User: The target is a DUF4920 domain-containing protein from Alteromonadales.

Target sequence: MPILNKNKRVLGALLTFASLSMSGVSHAETLHFGEALTHQPPVAVSAILASPEAYLDKTVTIEGTVVGVCSMRGCWADIASDARFQKLRLKVQDGDMVFPMHAKGRKAIATGKLYAVHLSQAQTQRYLAALAKRNGEDFDPKTVTEGMAIYQVEPVAVDILD

Starting minibinder: NAEAERLLEEAFAAVDEGRLYGAADRLGELANHVENEPIKAYIRQPAFEIVAMVLYEGVSEENAEIVRELLRRIRALLRQ

Co-folded model of the target and the binder:
Amino acid sequence: MPILNKNKRVLGALLTFASLSMSGVSHAETLHFGEALTHQPPVAVSAILASPEAYLDKTVTIEGTVVGVCSMRGCWADIASDARFQKLRLKVQDGDMVFPMHAKGRKAIATGKLYAVHLSQAQTQRYLAALAKRNGEDFDPKTVTEGMAIYQVEPVAVDILD
Amino acid sequence: NAEAERLLEEAFAAVDEGRLYGAADRLGELANHVENEPIKAYIRQPAFEIVAMVLYEGVSEENAEIVRELLRRIRALLRQ
């Protein structure tokens, strides 16, 4: 029974969806996007957001739970901060990476450049008004007296883990 | 319901005219006529993201088509 000798040992592992399931508790497959690099130790998202000028235009590595993915074209993923109510967006250009909806709830580690989107006063009014409308809150545009910066990471490598 | 359908049609028209902020505004108002809280949230989040997209990237035919596809999904959802 030569097939039995090799194929029985491997049959349970190789031949079936049951082998793929391995009794169902396999880790989720890691998703890789971008360059094959070794991530440096991450910087806390809260540290970046507390002093963004110290990190602006520099390469950073961050980690956290994916709390949002672009439903329109998958071109961004929001990484939860270690601090409550904070997140930092990974923003990708023109389909370079497409984050799947099932990335939401999984841990990510990402390396890329921190940059700022500078909004004029009028653009800031529009942004804050839209945010208030999303939250069902009143907003008085006259409270906006100056522009603001929005900080994002343009990633070169992202891993979505378990 | 009739008001939600009208607002959705206005959002499509706004996209066709290159007024993506206008489309987002119509979606935000449409959400106010939706009583199902999960569906309301589903509309409000992308309404905000349209505004953010235009602020970050500007208006383009690619971005207009992205918004148009979103509006089709919302229309399908509201007809269930």
């Amino acid at each position: 029974m030569p097939i039995l000798n090799k194929n029985k040992r491997v049959l349970g592992a190789l031949l079936t969806f049951a082998s793929l399931s391995m009794s169902g508790v396999s880790h989720a497959e890691t998703l890789h996007f971008g360059e094959a690099l070794t991530h440096q130790p991450p910087v806390a998202v809260s540290a970046i957001l507390a002093s963004p000028e110290a990190y602006l235009d520099k390469t950073v590595t961050i980690e956290g739970t994916v709390v949002g993915v672009c439903s329109m074209r998958g071109c961004w993923a929001d990484i939860a901060s270690d601090a409550r109510f904070q997140k930092l967006r990974l923003k990708v250009q023109d389909g370079d990476m497409v984050f799947p909806m099932h990335a939401k709830g999984r841990k990510a580690i990402a390396t890329g450049k921190l940059y700022a989107v500078h909004l004029s006063q009028a653009q800031t009014q529009r942004y804050l008004a839209a945010l208030a409308k999303r939250n069902g809150e009143d907003f008085d545009p006259k409270t906006v007296t100056e522009g603001m910066a929005i900080y994002q990471v343009e990633p070169v490598a992202v891993d979505i883990l378990d | 319901n009739a008001e939600a359908e009208r607002l959705l049609e206005e959002a499509f028209a706004a996209v066709d005219e290159g007024r993506l902020y206008g489309a987002a505004d119509r979606l935000g108002e449409l959400a106010n006529h939706v009583e199902n809280e999960p569906i309301k949230a589903y509309i409000r989040q992308p309404a905000f993201e349209i505004v953010a997209m235009v602020l970050y990237e500007g208006v383009s035919e690619e971005n207009a088509e992205i918004v148009r596809e979103l509006l089709r999904r919302i229309r399908a959802l509201l007809r269930q």

Reply: Every structure and outcome here is predicted, and none comes from measurement.

User: What does the replacement p.Ala52Glu do in the binder's third helix?

Reply: The design ranks better. Ala52 has no lasting contact with the target, whereas Glu52 forms a salt bridge with target Arg89. Binder Glu49 gives up its own bridge to that arginine and hydrogen bonds to target Ser71 instead, so the benefit may come from each glutamate having its own partner. This design becomes the parent sequence.

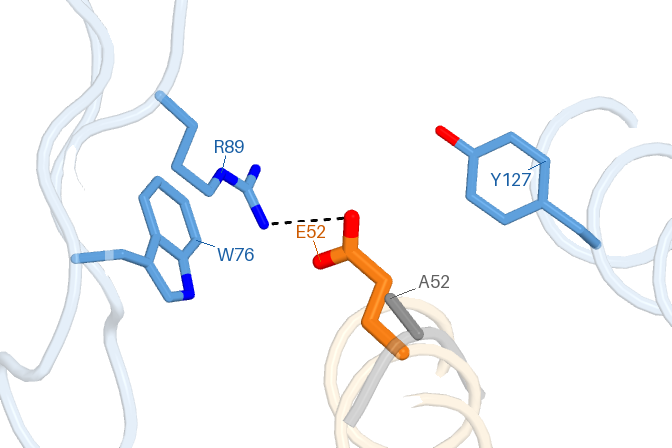
The p.Ala52Glu site, with the old side chain gray, the new one orange, and target Trp76, Arg89 and Tyr127 blue. Each close-up shows one of several predicted models, with close polar atoms joined by dashes; some don't hold up in repeat predictions, and the text doesn't count them.

User: What about p.Leu70Gln, in the fourth helix?

Reply: It comes out ahead in the prediction. Leu70 only grazes target Met72, but Gln70 rests against it, and binder Pro46 now meets it too. Glutamine may suit a partly exposed spot, since its stem can touch methionine while its amide faces water. Gln70 joins the parent sequence.

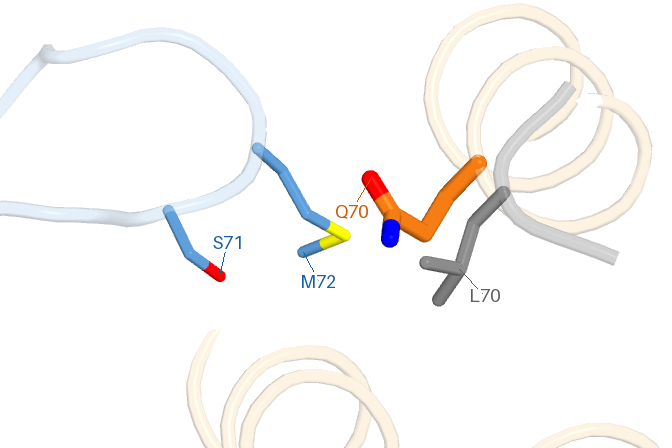
The p.Leu70Gln site with target Ser71 and Met72.

User: How does p.Phe48Met fare in the third helix?

Reply: This design ranks worse. Both side chains lie against target Tyr127, Ala130, Leu131 and Arg134, but flexible methionine probably fills that helical surface less well than a rigid ring. Binder Gln45 also loses its hydrogen bond to target Arg134, and binder Val51 leaves target Arg126, although binder Tyr56 gains contact with target Gln152. Phe48 stays.

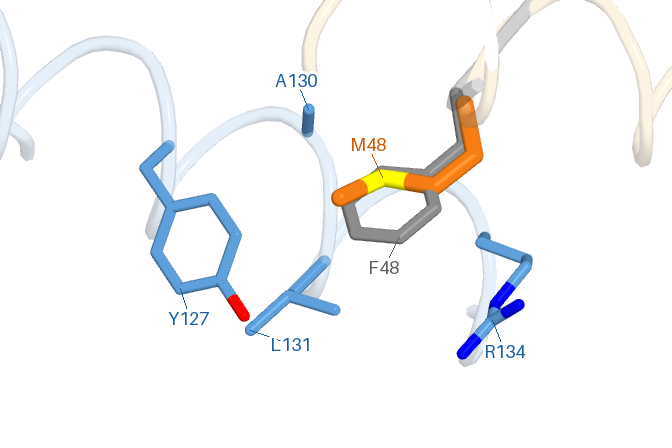
The p.Phe48Met site with target Tyr127, Ala130, Leu131 and Arg134.

User: And p.Gly28Phe, in the second helix?

Reply: It ranks better than the parent sequence. Glycine makes no steady contact, while the new ring lies across target Ala130, Lys133 and Arg134, the latter two offering long nonpolar stems. Binder Arg44 gains a hydrogen bond to the backbone of target Lys133. These gains apparently outweigh losing the salt bridge from binder Asp25 to target Lys133 and the hydrogen bond from binder Gln45 to target Arg134. Phe28 is carried forward.

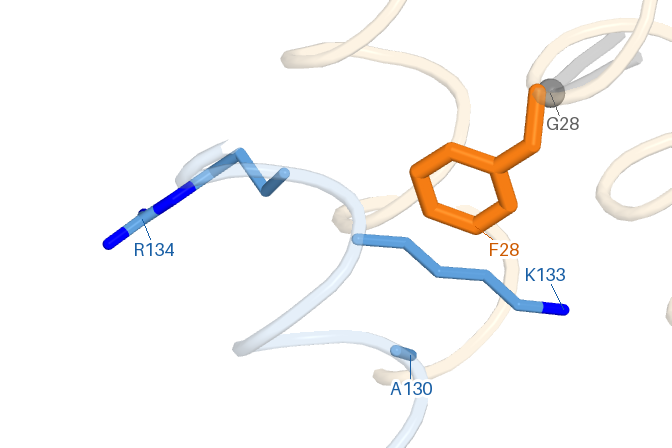
The p.Gly28Phe site with target Ala130, Lys133 and Arg134.

User: What happens with p.Glu49Asp, in the third helix?

Reply: The design comes out behind. Glu49 nestles against target Cys70, Ser71 and Trp76, hydrogen bonding to the serine's side chain and backbone. Asp49 merely brushes target Met72 and Trp76, and binder Ile50 loses contact with that methionine. Aspartate keeps the charge but is a carbon shorter, which suggests that reach matters here. Glu49 is retained.

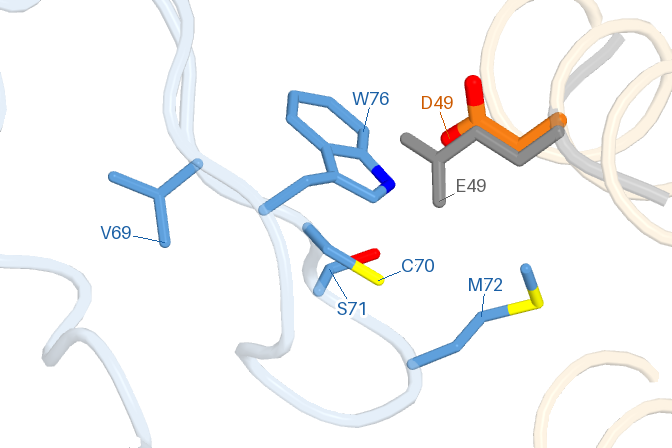
The p.Glu49Asp site with target Val69, Cys70, Ser71, Met72 and Trp76.

User: What does p.Glu57Lys do, further along that helix?

Reply: It ranks worse. Glu57 forms salt bridges with target Arg73 and Lys91, whereas Lys57 pairs with target Asp94. Hydrogen bonds appear from binder Gln45 to target Arg134 and from binder Glu49 to the backbone of target Met72, but seemingly cannot make up for placing a positive charge near basic residues. The parent sequence keeps Glu57.

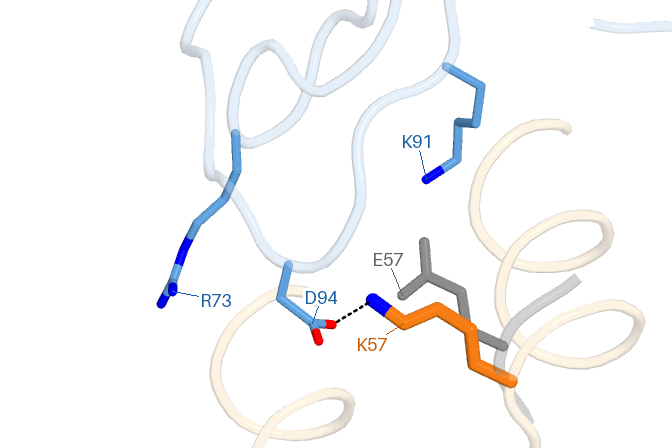
The p.Glu57Lys site with target Arg73, Lys91 and Asp94.

User: How about p.Asp25His, in the second helix?

Reply: This one comes out far behind in the prediction. Asp25 hardly touches target Lys133 in the parent sequence, yet with histidine the binder cannot be placed reliably on the target. Losing a negative charge near a basic helix might contribute, but the contacts do not explain so large an effect. Asp25 remains.

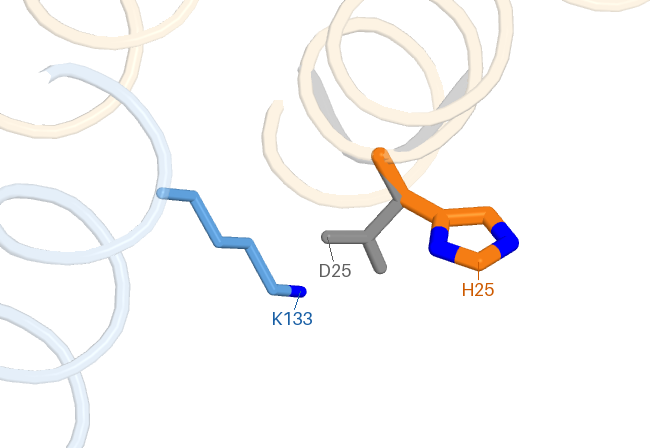
The p.Asp25His variant laid onto the parent sequence's pose, with target Lys133.

User: What comes of p.Glu52Asp, in the third helix?

Reply: The design ranks worse. Asp52 still forms the salt bridge with target Arg89, but lacks the contact that Glu52 makes with target Tyr127. Binder Tyr56 trades contact with target Ile150 for a hydrogen bond to target Gln152, and binder Met53 meets target Met72. Glutamate's extra length probably lets it serve the arginine and the ring together, and Glu52 stays.

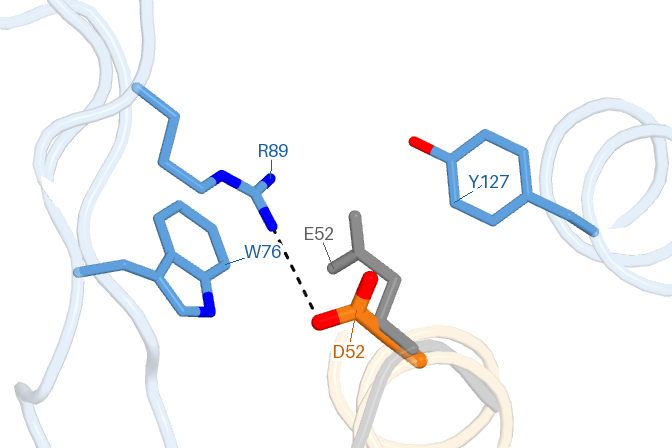
The p.Glu52Asp site with target Trp76, Arg89 and Tyr127.

User: And p.Tyr21Phe, in the second helix?

Reply: It ranks about level with the parent sequence. Either ring leans on target Arg126, so the tyrosine hydroxyl appears to add little. The replacement is not carried forward.

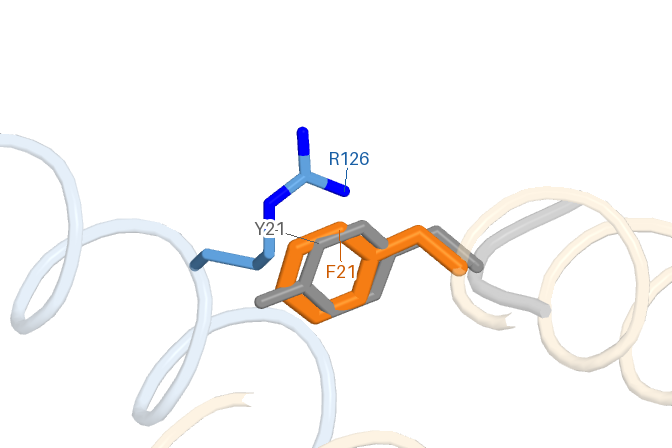
The p.Tyr21Phe site with target Arg126.

User: How does p.Phe28Met compare, in the same helix?

Reply: The ranking is essentially unchanged. Met28 keeps the ring's contacts with target Lys133 and Arg134 but not Ala130, while binder Gln45 regains its hydrogen bond to target Arg134. Taken with the glycine result, this suggests that nonpolar bulk matters more here than aromatic character. Phe28 stays in place.

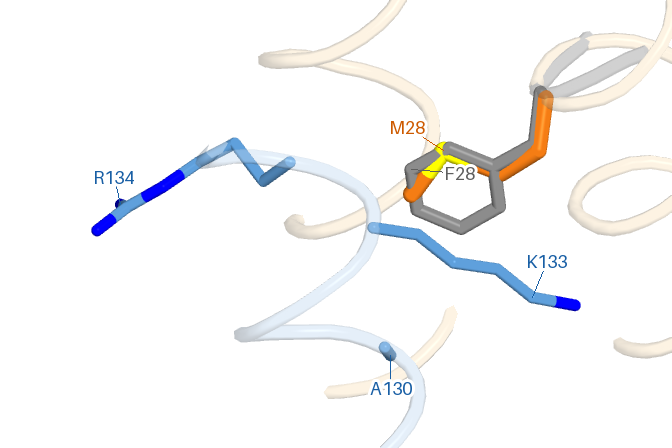
The p.Phe28Met site with target Ala130, Lys133 and Arg134.

User: What about p.Glu52Gln, in the third helix?

Reply: That design ranks far worse. The binder adopts a different pose, in which Gln52 touches target Met148 and hydrogen bonds to the backbone of target Ala149, in place of glutamate's contacts with target Arg89 and Tyr127. A neutral amide cannot form the salt bridge, which probably contributes. However, the starting design holds its pose with uncharged alanine here, so charge may not be the whole explanation. Glu52 is kept.

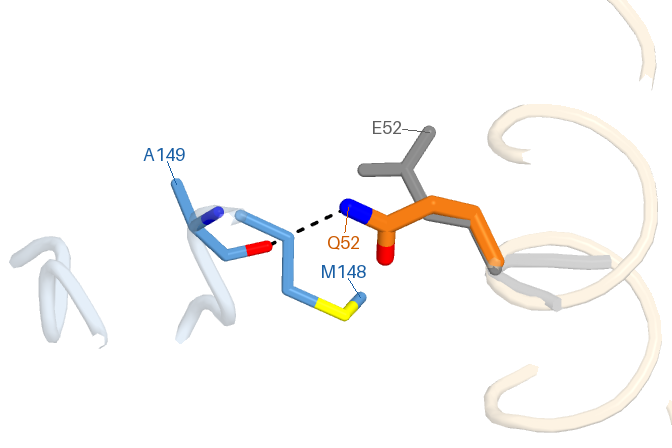
The p.Glu52Gln site with target Met148 and Ala149, the old binder laid onto the new pose.

User: What does p.Ile50Leu do in that helix?

Reply: It comes out about even. Ile50 sits against target Met72, while its isomer leucine only skims it. That contact may be dispensable because binder Ile66 and Gln70 also meet the methionine. The parent sequence retains Ile50.

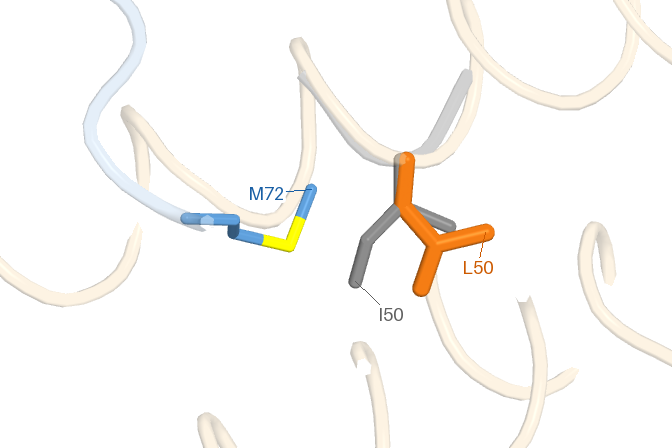
The p.Ile50Leu site with target Met72.

User: How does p.Tyr21Asp fare in the second helix?

Reply: The design ranks about the same. Like tyrosine, Asp21 lies against target Arg126, and it adds a salt bridge and a hydrogen bond from its own backbone to that residue. Binder Asp25 also pairs with the arginine. The cost of stripping water from charged groups may cancel these gains. Tyr21 remains.

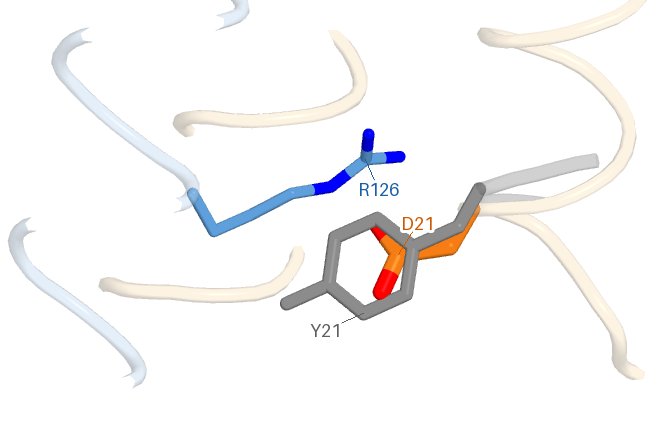
The p.Tyr21Asp site with target Arg126.

User: And p.Arg44Glu, in the third helix?

Reply: It comes out behind the parent sequence. Arg44 hydrogen bonds to the backbone of target Lys133 and lies along target Arg134, while Glu44 scarcely reaches either. Binder Glu49 does gain a hydrogen bond to the backbone of target Met72. Although its charge complements the basic residues, glutamate is shorter and cannot donate a hydrogen bond to a backbone carbonyl, which probably explains the drop. Arg44 stays.

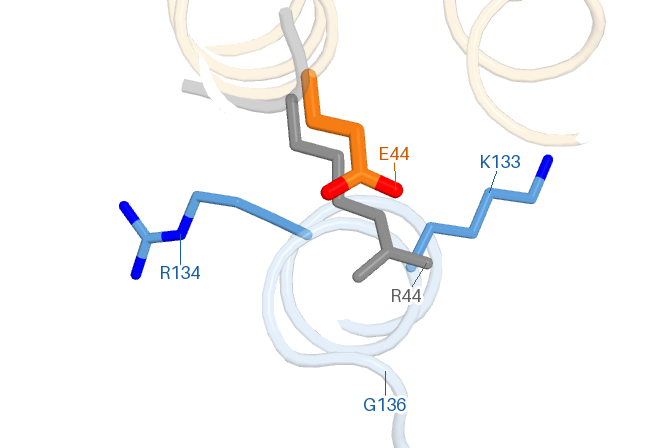
The p.Arg44Glu site with target Lys133, Arg134 and Gly136.

User: What happens with p.Tyr56Met, in the same helix?

Reply: Neither design comes out clearly ahead. Methionine covers target Val117 and Ile150 as tyrosine does, and binder Glu49 picks up a hydrogen bond to the backbone of target Met72. This nonpolar patch on the target's strands seems to accept either side chain. Tyr56 is retained.

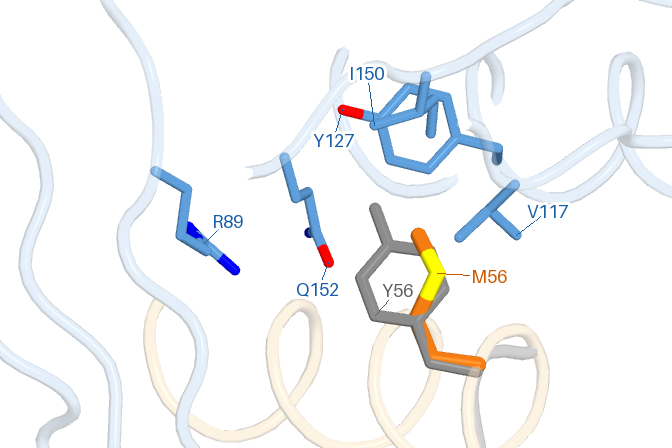
The p.Tyr56Met site with target Arg89, Val117, Tyr127, Ile150 and Gln152.

User: How about p.Val51Ile, also in the third helix?

Reply: It ranks roughly level. Both branched side chains touch target Arg126 and Ala130, and isoleucine's extra carbon finds no new partner, which may be why little changes. Val51 stays.

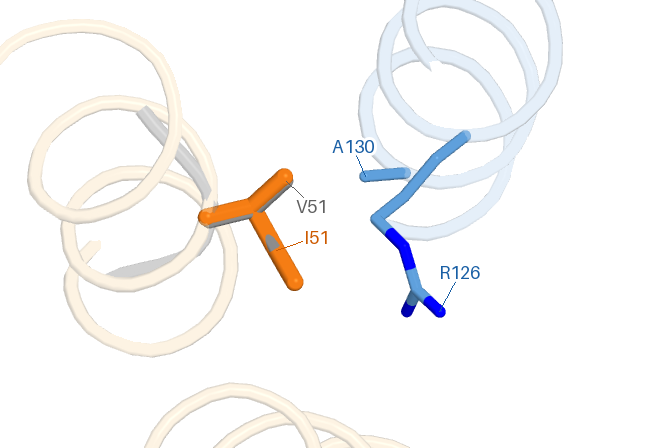
The p.Val51Ile site with target Arg126 and Ala130.

User: Which design ranks best overall, and what does this target want from a binder?

Reply: The best combines p.Gly28Phe, p.Ala52Glu and p.Leu70Gln. It ranks far better than the start, and its interface is predicted with confidence.

Its sequence: NAEAERLLEEAFAAVDEGRLYGAADRLFELANHVENEPIKAYIRQPAFEIVEMVLYEGVSEENAEIVREQLRRIRALLRQ

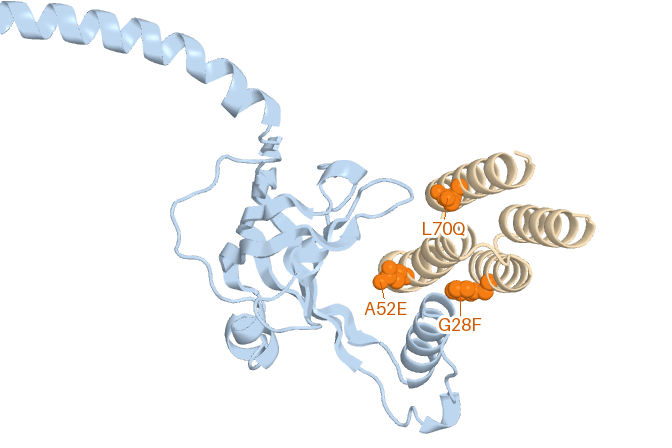
The whole final complex, with the target pale blue, the binder pale orange, and side chains that differ from the start as orange spheres.

The predictions favor glutamates along the binder's third helix: Glu49 for the target loop around Ser71, Glu52 for target Arg89 and Tyr127, and Glu57 for target Arg73 and Lys91. Against the target helix spanning Tyr127 to Arg134, they favor an aromatic ring at binder position 48, a bulky nonpolar side chain at 28, and arginine at 44 to reach the backbone. Beside target Met72, glutamine is preferred to leucine at binder position 70.

Binder positions 21, 50, 51 and 56 tolerate the replacements tried, and added polar contacts at 21 bring no advantage. In the binder, the predictions disfavor shortening Glu49 or Glu52, neutralizing Glu52, reversing the charge at 44 or 57, and placing methionine at 48 or histidine at 25.